# Nanobody substitutions against a YbjN domain protein

The site on this YbjN domain-containing protein from *Actinomyces* posed a mixed chemical problem. Methionines, a leucine and aromatic residues offered nonpolar surface, but lay among acidic side chains and arginines, so a binder had to cover hydrocarbon without stranding charge. All structures and binding changes described here were computed, not observed.

The target sequence was: MSTQPAVTLERVESWLTGEDLVFEHDDEGDIMVGFENCYFAFYMQAEGELLLARAYWRGRFPAEQMPELHDLADAHHQKAYGPRLSVLASQGDEGQETAILGTQMVEYVAQGRSDEQLAAFMDLVMRMNMRLFADIEERYPALVTWGDD

The starting nanobody, numbered sequentially along its chain, was: QVQLQESGGGLVQAGGSLRLSCATSTHLLFLYNMAWFRQAPGKEREFVAVLSNSGRRTDYANSVKNRFTISRDNAKNTVYLQMNSLKPEDTAVYYCAAQTGRSGFRLDEAYLNWGQGTQVTVSS

Backbone model:
Amino acid sequence: MSTQPAVTLERVESWLTGEDLVFEHDDEGDIMVGFENCYFAFYMQAEGELLLARAYWRGRFPAEQMPELHDLADAHHQKAYGPRLSVLASQGDEGQETAILGTQMVEYVAQGRSDEQLAAFMDLVMRMNMRLFADIEERYPALVTWGDD
Amino acid sequence: QVQLQESGGGLVQAGGSLRLSCATSTHLLFLYNMAWFRQAPGKEREFVAVLSNSGRRTDYANSVKNRFTISRDNAKNTVYLQMNSLKPEDTAVYYCAAQTGRSGFRLDEAYLNWGQGTQVTVSS
Repeated sequence: MSTQPAVTLERVESWLTGEDLVFEHDDEGDIMVGFENCYFAFYMQAEGELLLARAYWRGRFPAEQMPELHDLADAHHQKAYGPRLSVLASQGDEGQETAILGTQMVEYVAQGRSDEQLAAFMDLVMRMNMRLFADIEERYPALVTWGDD
Repeated sequence: QVQLQESGGGLVQAGGSLRLSCATSTHLLFLYNMAWFRQAPGKEREFVAVLSNSGRRTDYANSVKNRFTISRDNAKNTVYLQMNSLKPEDTAVYYCAAQTGRSGFRLDEAYLNWGQGTQVTVSS
């Protein structure tokens, strides 16, 4: 029986490099990819059987909006195939309580993937998350005020 | 490597309009901040316009505000610059540029991929 090559973070890096995307590693060797409006983290779980992609929208909500955000996440899950959308507690730059939106997509890769199959997963991760974040920015344009500039 | 090819330049009288196009080789255009720059003879290349990767934020050089509009069509992998009310001082080679979305809306020239440019000439 033929098998596909094992999926590794090095192969994820190769895909990123081929797309001219800049990435960094965190202290645990996981891949971090920044964009103006979000960032992604890629890592392996379950002894290399799962490839996880998480993304975090850069905008911050006042903590009192968490019930609305949970309703938003629930509505998203009722009508979309993905990604999984979570409302996460966080702190703003001045220590105030805030909420942020995070996502997750998971691929079972225990039997490996061809380069074309891995690229298809990476493509889907980028398309689904960026479409979701664009929809969020359309809904909450007042929060699209990144950084100090 | 993401490849960029500008088109749509030409000769136009003052007060006229042109639309520049920038065809890109990526099917993931929404990952990049896209920008236009221009360079007149004897001058340094200058910023014209930028569109954020999400498509929600734009910025323009003061000299072109309210006359130029940057836009894109993700399905066609193409970026546009609509130039209205053209003036002789808009005469330049216009370049399309792509950057991965770094933190902040500021372009970093070290990470830009550049097109070859298209000439725009505005006559009096």

Each mutant was made from the best design so far, initially this nanobody, and compared with it. All substitutions were in the binder.

## L31A and G101F

With L31A and G101F, predicted binding fell steeply. In the binder, Leu31 of CDR1 had rested against target Leu21, Phe35, Met126 and Met130, while Gly101 of CDR3 had made a backbone-to-backbone hydrogen bond with target Glu36. The mutant had no reliable pose. Lost nonpolar contact and added bulk beside the target backbone were both plausible causes.

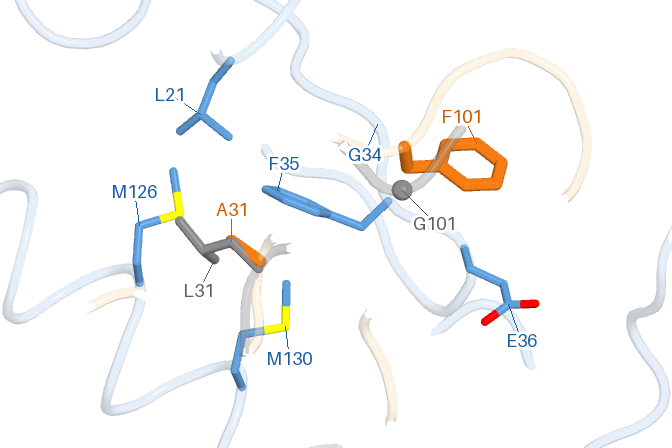
L31A and G101F near target Leu21, Phe35, Glu36, Met126 and Met130, with old side chains gray, new ones orange and target residues blue. Throughout, dashed lines are the polar contacts of just the one model drawn; the text goes by what most predictions agree on, which may be fewer bonds.

## L31F and G101E

The mutant carrying L31F and G101E behaved as a severely compromised binder in the prediction. It too could not be placed with confidence. Phenylalanine may have crowded the leucine's site, or glutamate may have been repelled by target Glu36.

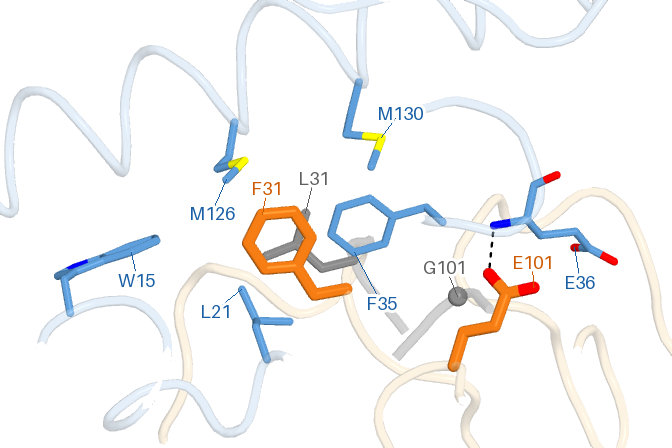
L31F and G101E near target Trp15, Leu21, Phe35, Glu36, Met126 and Met130.

## Y111P

Swapping in Y111P gave a stronger predicted binder, which became the best design so far. Proline kept the tyrosine's contact with target Val22, and binder Arg102 gained one with target Gly34. Proline restricts backbone motion and may have favorably reshaped CDR3.

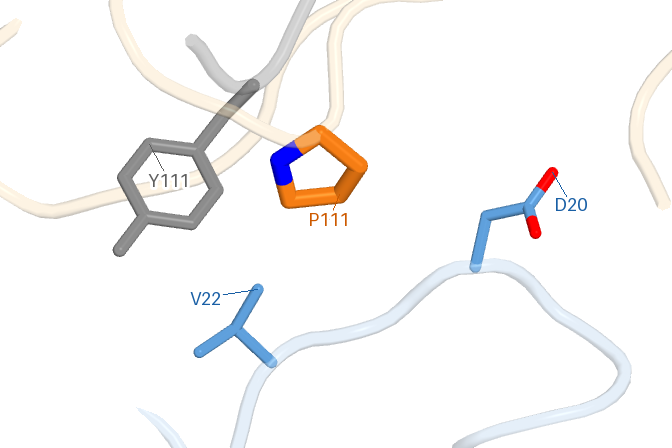
Y111P beside target Asp20 and Val22.

## G101N

G101N loosened the modelled hold on the target and was discarded. Asparagine met target Leu21 and Phe35 and hydrogen-bonded to the backbone of Val22 and Gly34, but the glycine's bond to Glu36 disappeared. So did binder contacts elsewhere, including Ser54's bond to target Glu137. A side chain here apparently disturbed the wider fit.

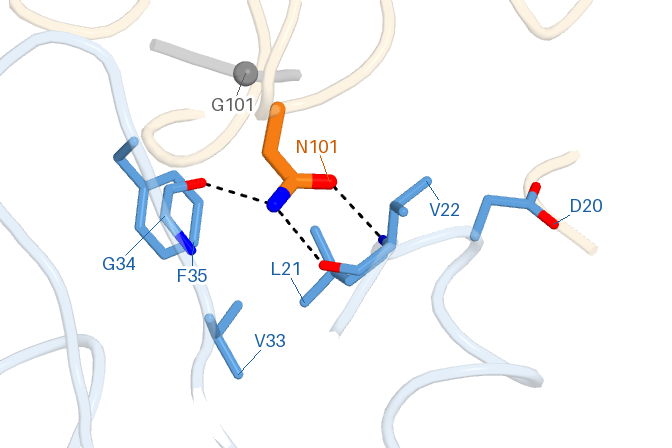
G101N among target Leu21, Val22, Gly34 and Phe35.

## Q99T and P111Y

The Q99T and P111Y substitutions enhanced predicted affinity and were carried forward. Neither CDR3 position now touched the target steadily. Binder Arg102 gained a hydrogen bond to the backbone of target Phe35, while Gly101 lost its bond to Glu36, showing that bond to be dispensable. With tyrosine restored, only Thr99 distinguished this design from the start, and it presumably acted through loop shape.

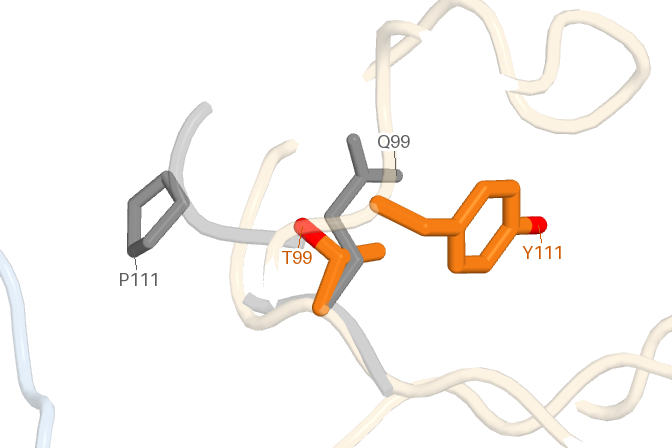
Q99T and P111Y, with the old binder laid onto the new pose and no target residue close enough to draw.

## F105Y

With F105Y, predicted binding stayed about where it was. Tyrosine preserved this CDR3 ring's contact with target Glu36 and added a hydrogen bond to it. That bond may merely have replaced bonds to water, and Phe105 was retained.

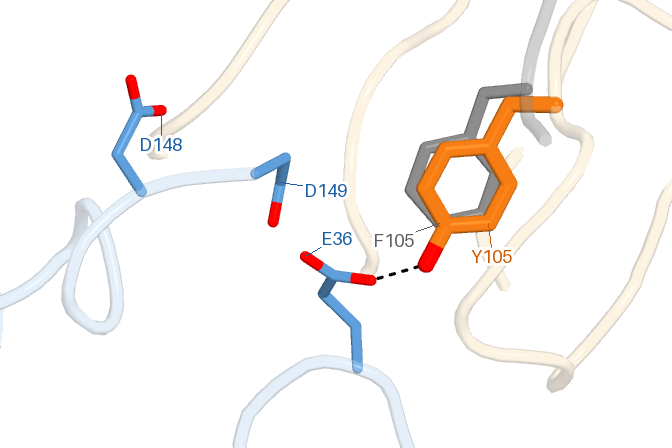
F105Y near target Glu36, Asp148 and Asp149.

## L31A

Mutant L31A behaved as a compromised binder in the model and was set aside. Alanine still reached target Phe35 but lost Leu21, Met126 and Met130. This single substitution suggested that leucine's longer, branched side chain was needed to span the nonpolar patch.

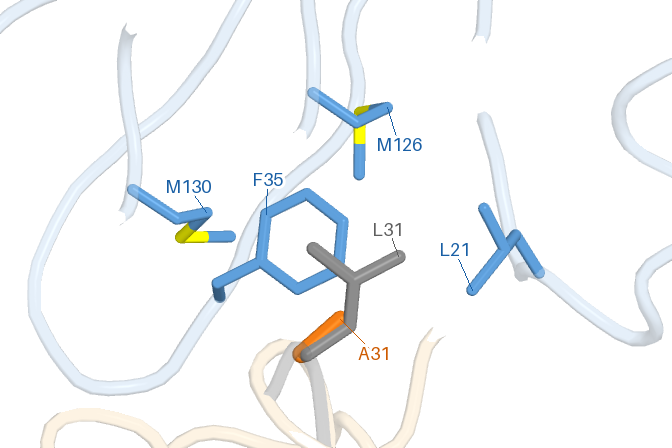
L31A facing target Leu21, Phe35, Met126 and Met130.

## L28V and R102N

Swapping in L28V and R102N left a much weaker predicted binder. In CDR1, valine gave up the leucine's contact with target Trp15, kept Glu19 and met Asp123. In CDR3, arginine had bonded to the backbone of target Phe35 and lain against Arg58, whereas asparagine bonded to the Val22 backbone. The pose shifted, breaking the bonds from binder His27 to target Asp123 and binder Asn53 to target Asn37. Either shortened side chain could have been responsible.

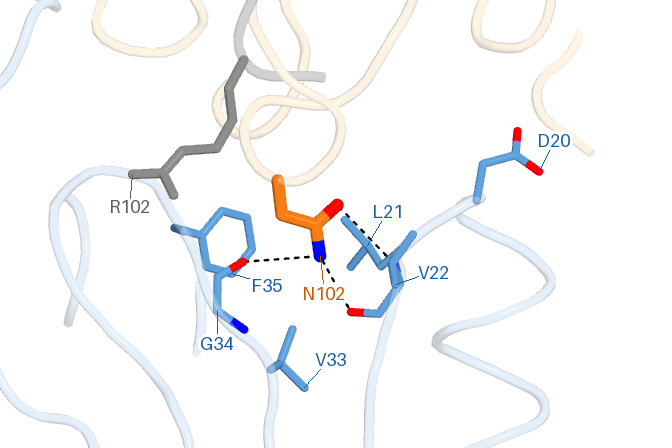
R102N near target Leu21, Val22 and Phe35, with the old binder laid onto the new pose.

## R56T

R56T tightened the predicted hold on the target and was adopted. The CDR2 arginine had lain against target Glu137 and Val144 without forming a salt bridge. Threonine hydrogen-bonded to Glu137 and touched Glu138, while binder Ser54 gained contact with target Ala134. A short hydroxyl-bearing side chain apparently suited this acidic helix better than a long, flexible cation.

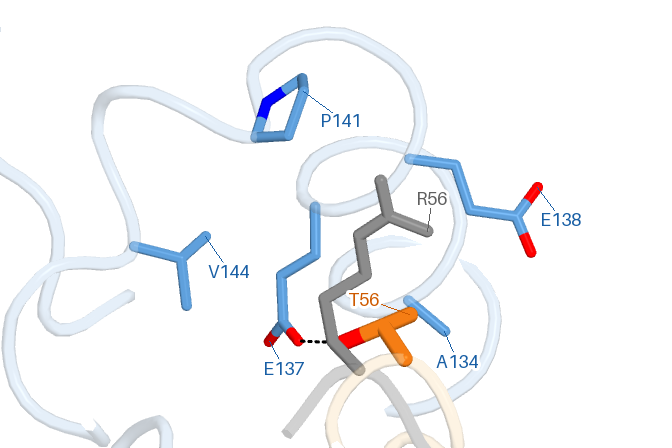
R56T beside target Ala134, Glu137, Glu138 and Val144.

## G104R

The G104R substitution was roughly neutral for predicted affinity and was not kept. Neither residue at this CDR3 position made lasting contact with the target, so the added charge probably remained in solvent.

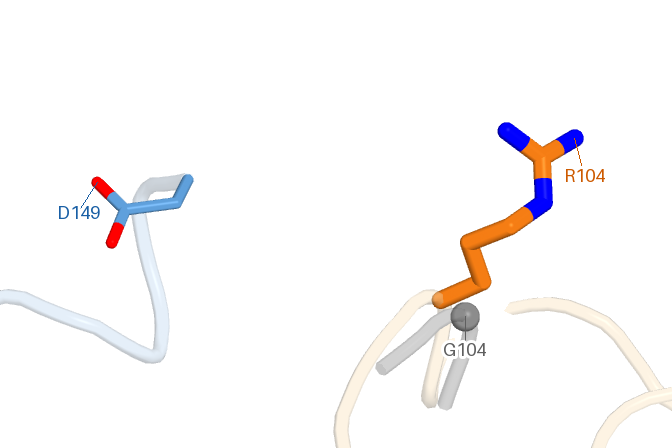
G104R near target Asp149.

## F105L and L112N

With F105L and L112N, computed binding hardly moved, and neither was retained. Leu105 only grazed target Glu36, against which the phenylalanine had rested, and Asn112 lost the leucine's faint contact with target Val22. Both CDR3 side chains seemed peripheral.

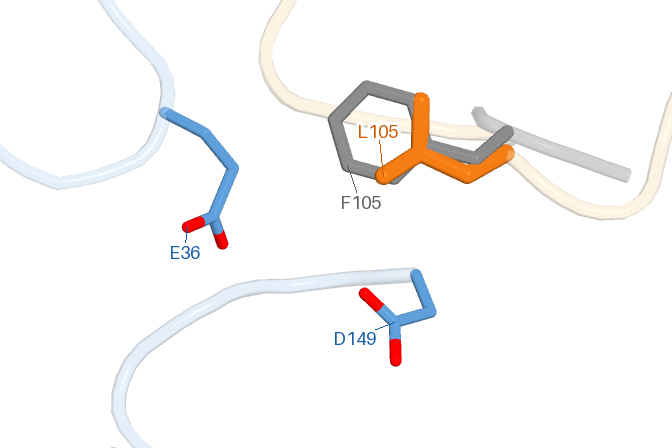
F105L near target Glu36 and Asp149.

## N33R and L107G

The mutant with N33R and L107G behaved as an improved binder in the prediction and became the best design so far. In CDR1, Asn33 had simply touched target Glu36; arginine added a salt bridge, while binder Arg57 lost its own bridge to that glutamate. Binder Asn53 gained a backbone hydrogen bond to Glu36, and Phe105 met target Gly147. Position 107 in CDR3 made no steady contact either way. The new charge pairing was a plausible cause, although glycine could have altered the loop.

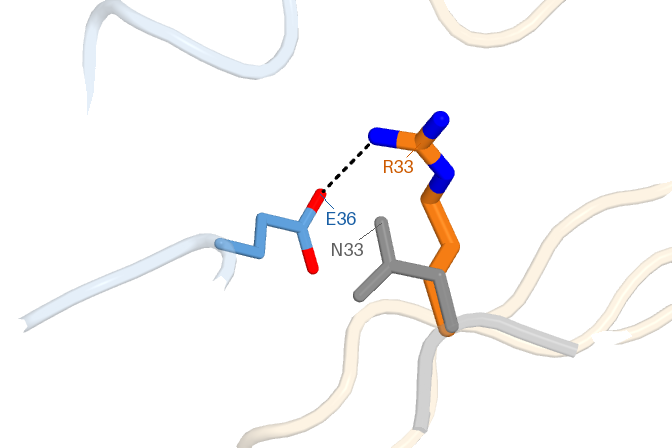
N33R beside target Glu36.

## R33N and A110G

Swapping in R33N and A110G produced a weaker predicted binder, which was dropped. Asparagine hydrogen-bonded to target Glu36 and binder Arg57 recovered its salt bridge, but the recent contacts of binder Asn53 and Phe105 vanished. Position 110 in CDR3 had no lasting target contact before or after. Since Gly107 remained, this reversal supported a role for Arg33, though A110G prevented a clean attribution.

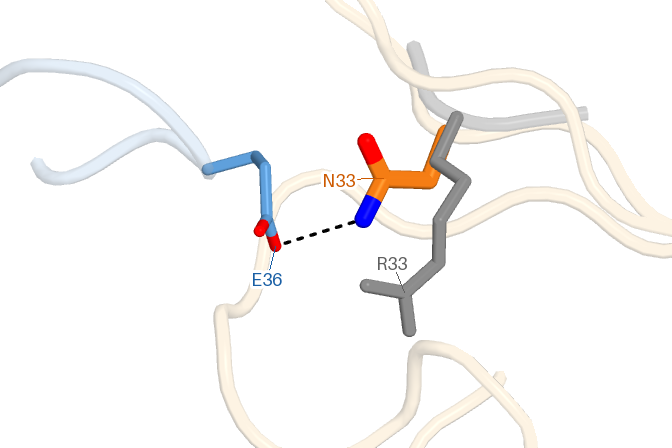
R33N beside target Glu36.

## S52D and G104R

S52D and G104R left the predicted hold looser and were not retained. In CDR2, serine had lightly brushed target Glu36, whereas aspartate put negative charge near both Glu36 and Glu137. Arg104 lay against target Asp149, and binder Thr56 lost target Ala134. G104R alone had been neutral in an earlier design, making repulsion of the aspartate the likelier explanation.

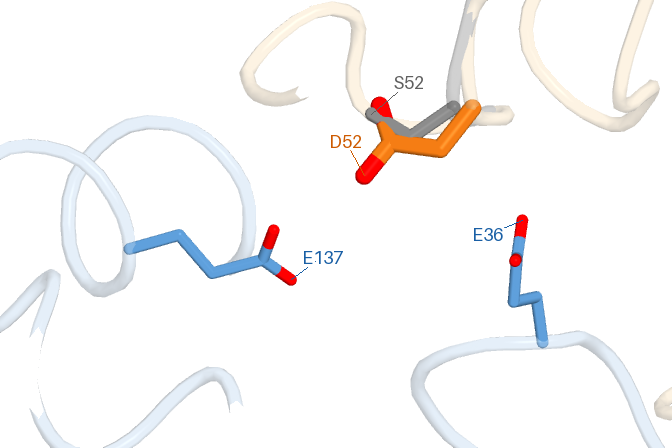
S52D near target Glu36 and Glu137.

## L31D and T56N

The L31D and T56N substitutions sharply reduced predicted affinity and left no dependable pose. They replaced both the leucine on the nonpolar patch and the threonine bonded to target Glu137. Burying a carboxylate among hydrophobic residues would be costly, although T56N may also have contributed.

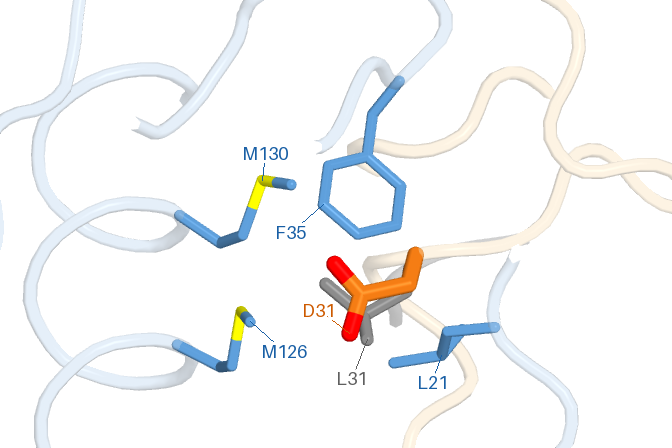
L31D near target Leu21, Phe35, Met126 and Met130, with the mutant laid onto the earlier design's pose.

## Y32R

With Y32R, predicted binding dropped greatly. The model found no convincing placement, although this CDR1 tyrosine had only skimmed target Glu19, Asp20 and Leu21. Those contacts did not explain the loss; the ring may have supported the binder's own loops.

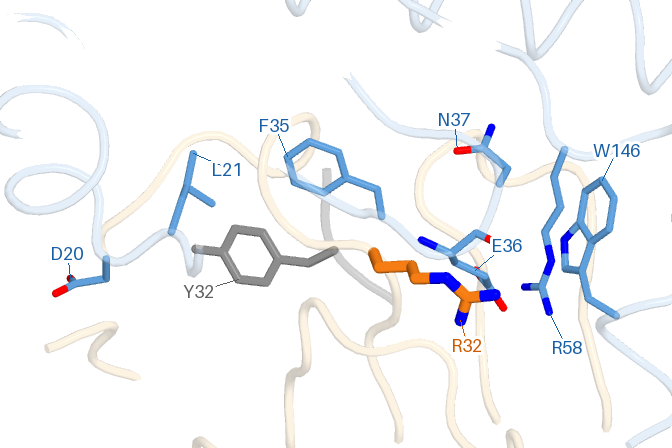
Y32R near target Asp20, Leu21, Phe35, Glu36 and Arg58, with the mutant laid onto the earlier design's pose.

## The best design and what the target asked of it

The best design overall carried N33R, R56T, Q99T and L107G. It had a confidently modelled interface and was predicted to bind far better than the starting nanobody.

Its sequence was: QVQLQESGGGLVQAGGSLRLSCATSTHLLFLYRMAWFRQAPGKEREFVAVLSNSGTRTDYANSVKNRFTISRDNAKNTVYLQMNSLKPEDTAVYYCAATTGRSGFRGDEAYLNWGQGTQVTVSS

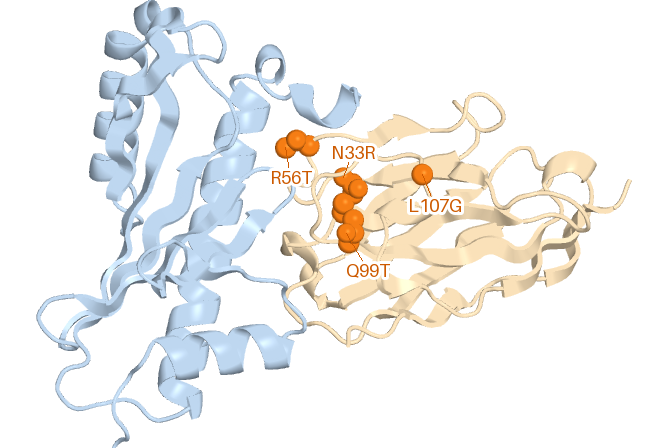
The final complex, with the target pale blue, the binder pale orange and side chains that differ from the start as orange spheres.

The predictions favored a nonpolar CDR1 core, with Leu31 spanning target Leu21, Phe35, Met126 and Met130, flanked by binder Phe30 on the methionines and Leu28 on target Trp15. Around it, they favored specific polar partners: a short hydroxyl side chain at binder position 56 for target Glu137 and, less certainly, arginine at 33 for target Glu36. Hydrogen bonds from the binder's amino terminus to target Asp20, His27 to Asp123, Asn53 to Asn37 and Arg102 to the Phe35 and Cys38 backbone completed the rim, though their individual worth was not isolated.

The predictions also favored Thr99, Gly101 and Tyr32 in the binder despite little direct contact, while positions 104 and 105 tolerated change. They argued against shrinking Leu31, adding a side chain at 101 or replacing Tyr32 with arginine and, on the evidence of paired substitutions, against placing acid on the nonpolar patch or near the target's glutamates.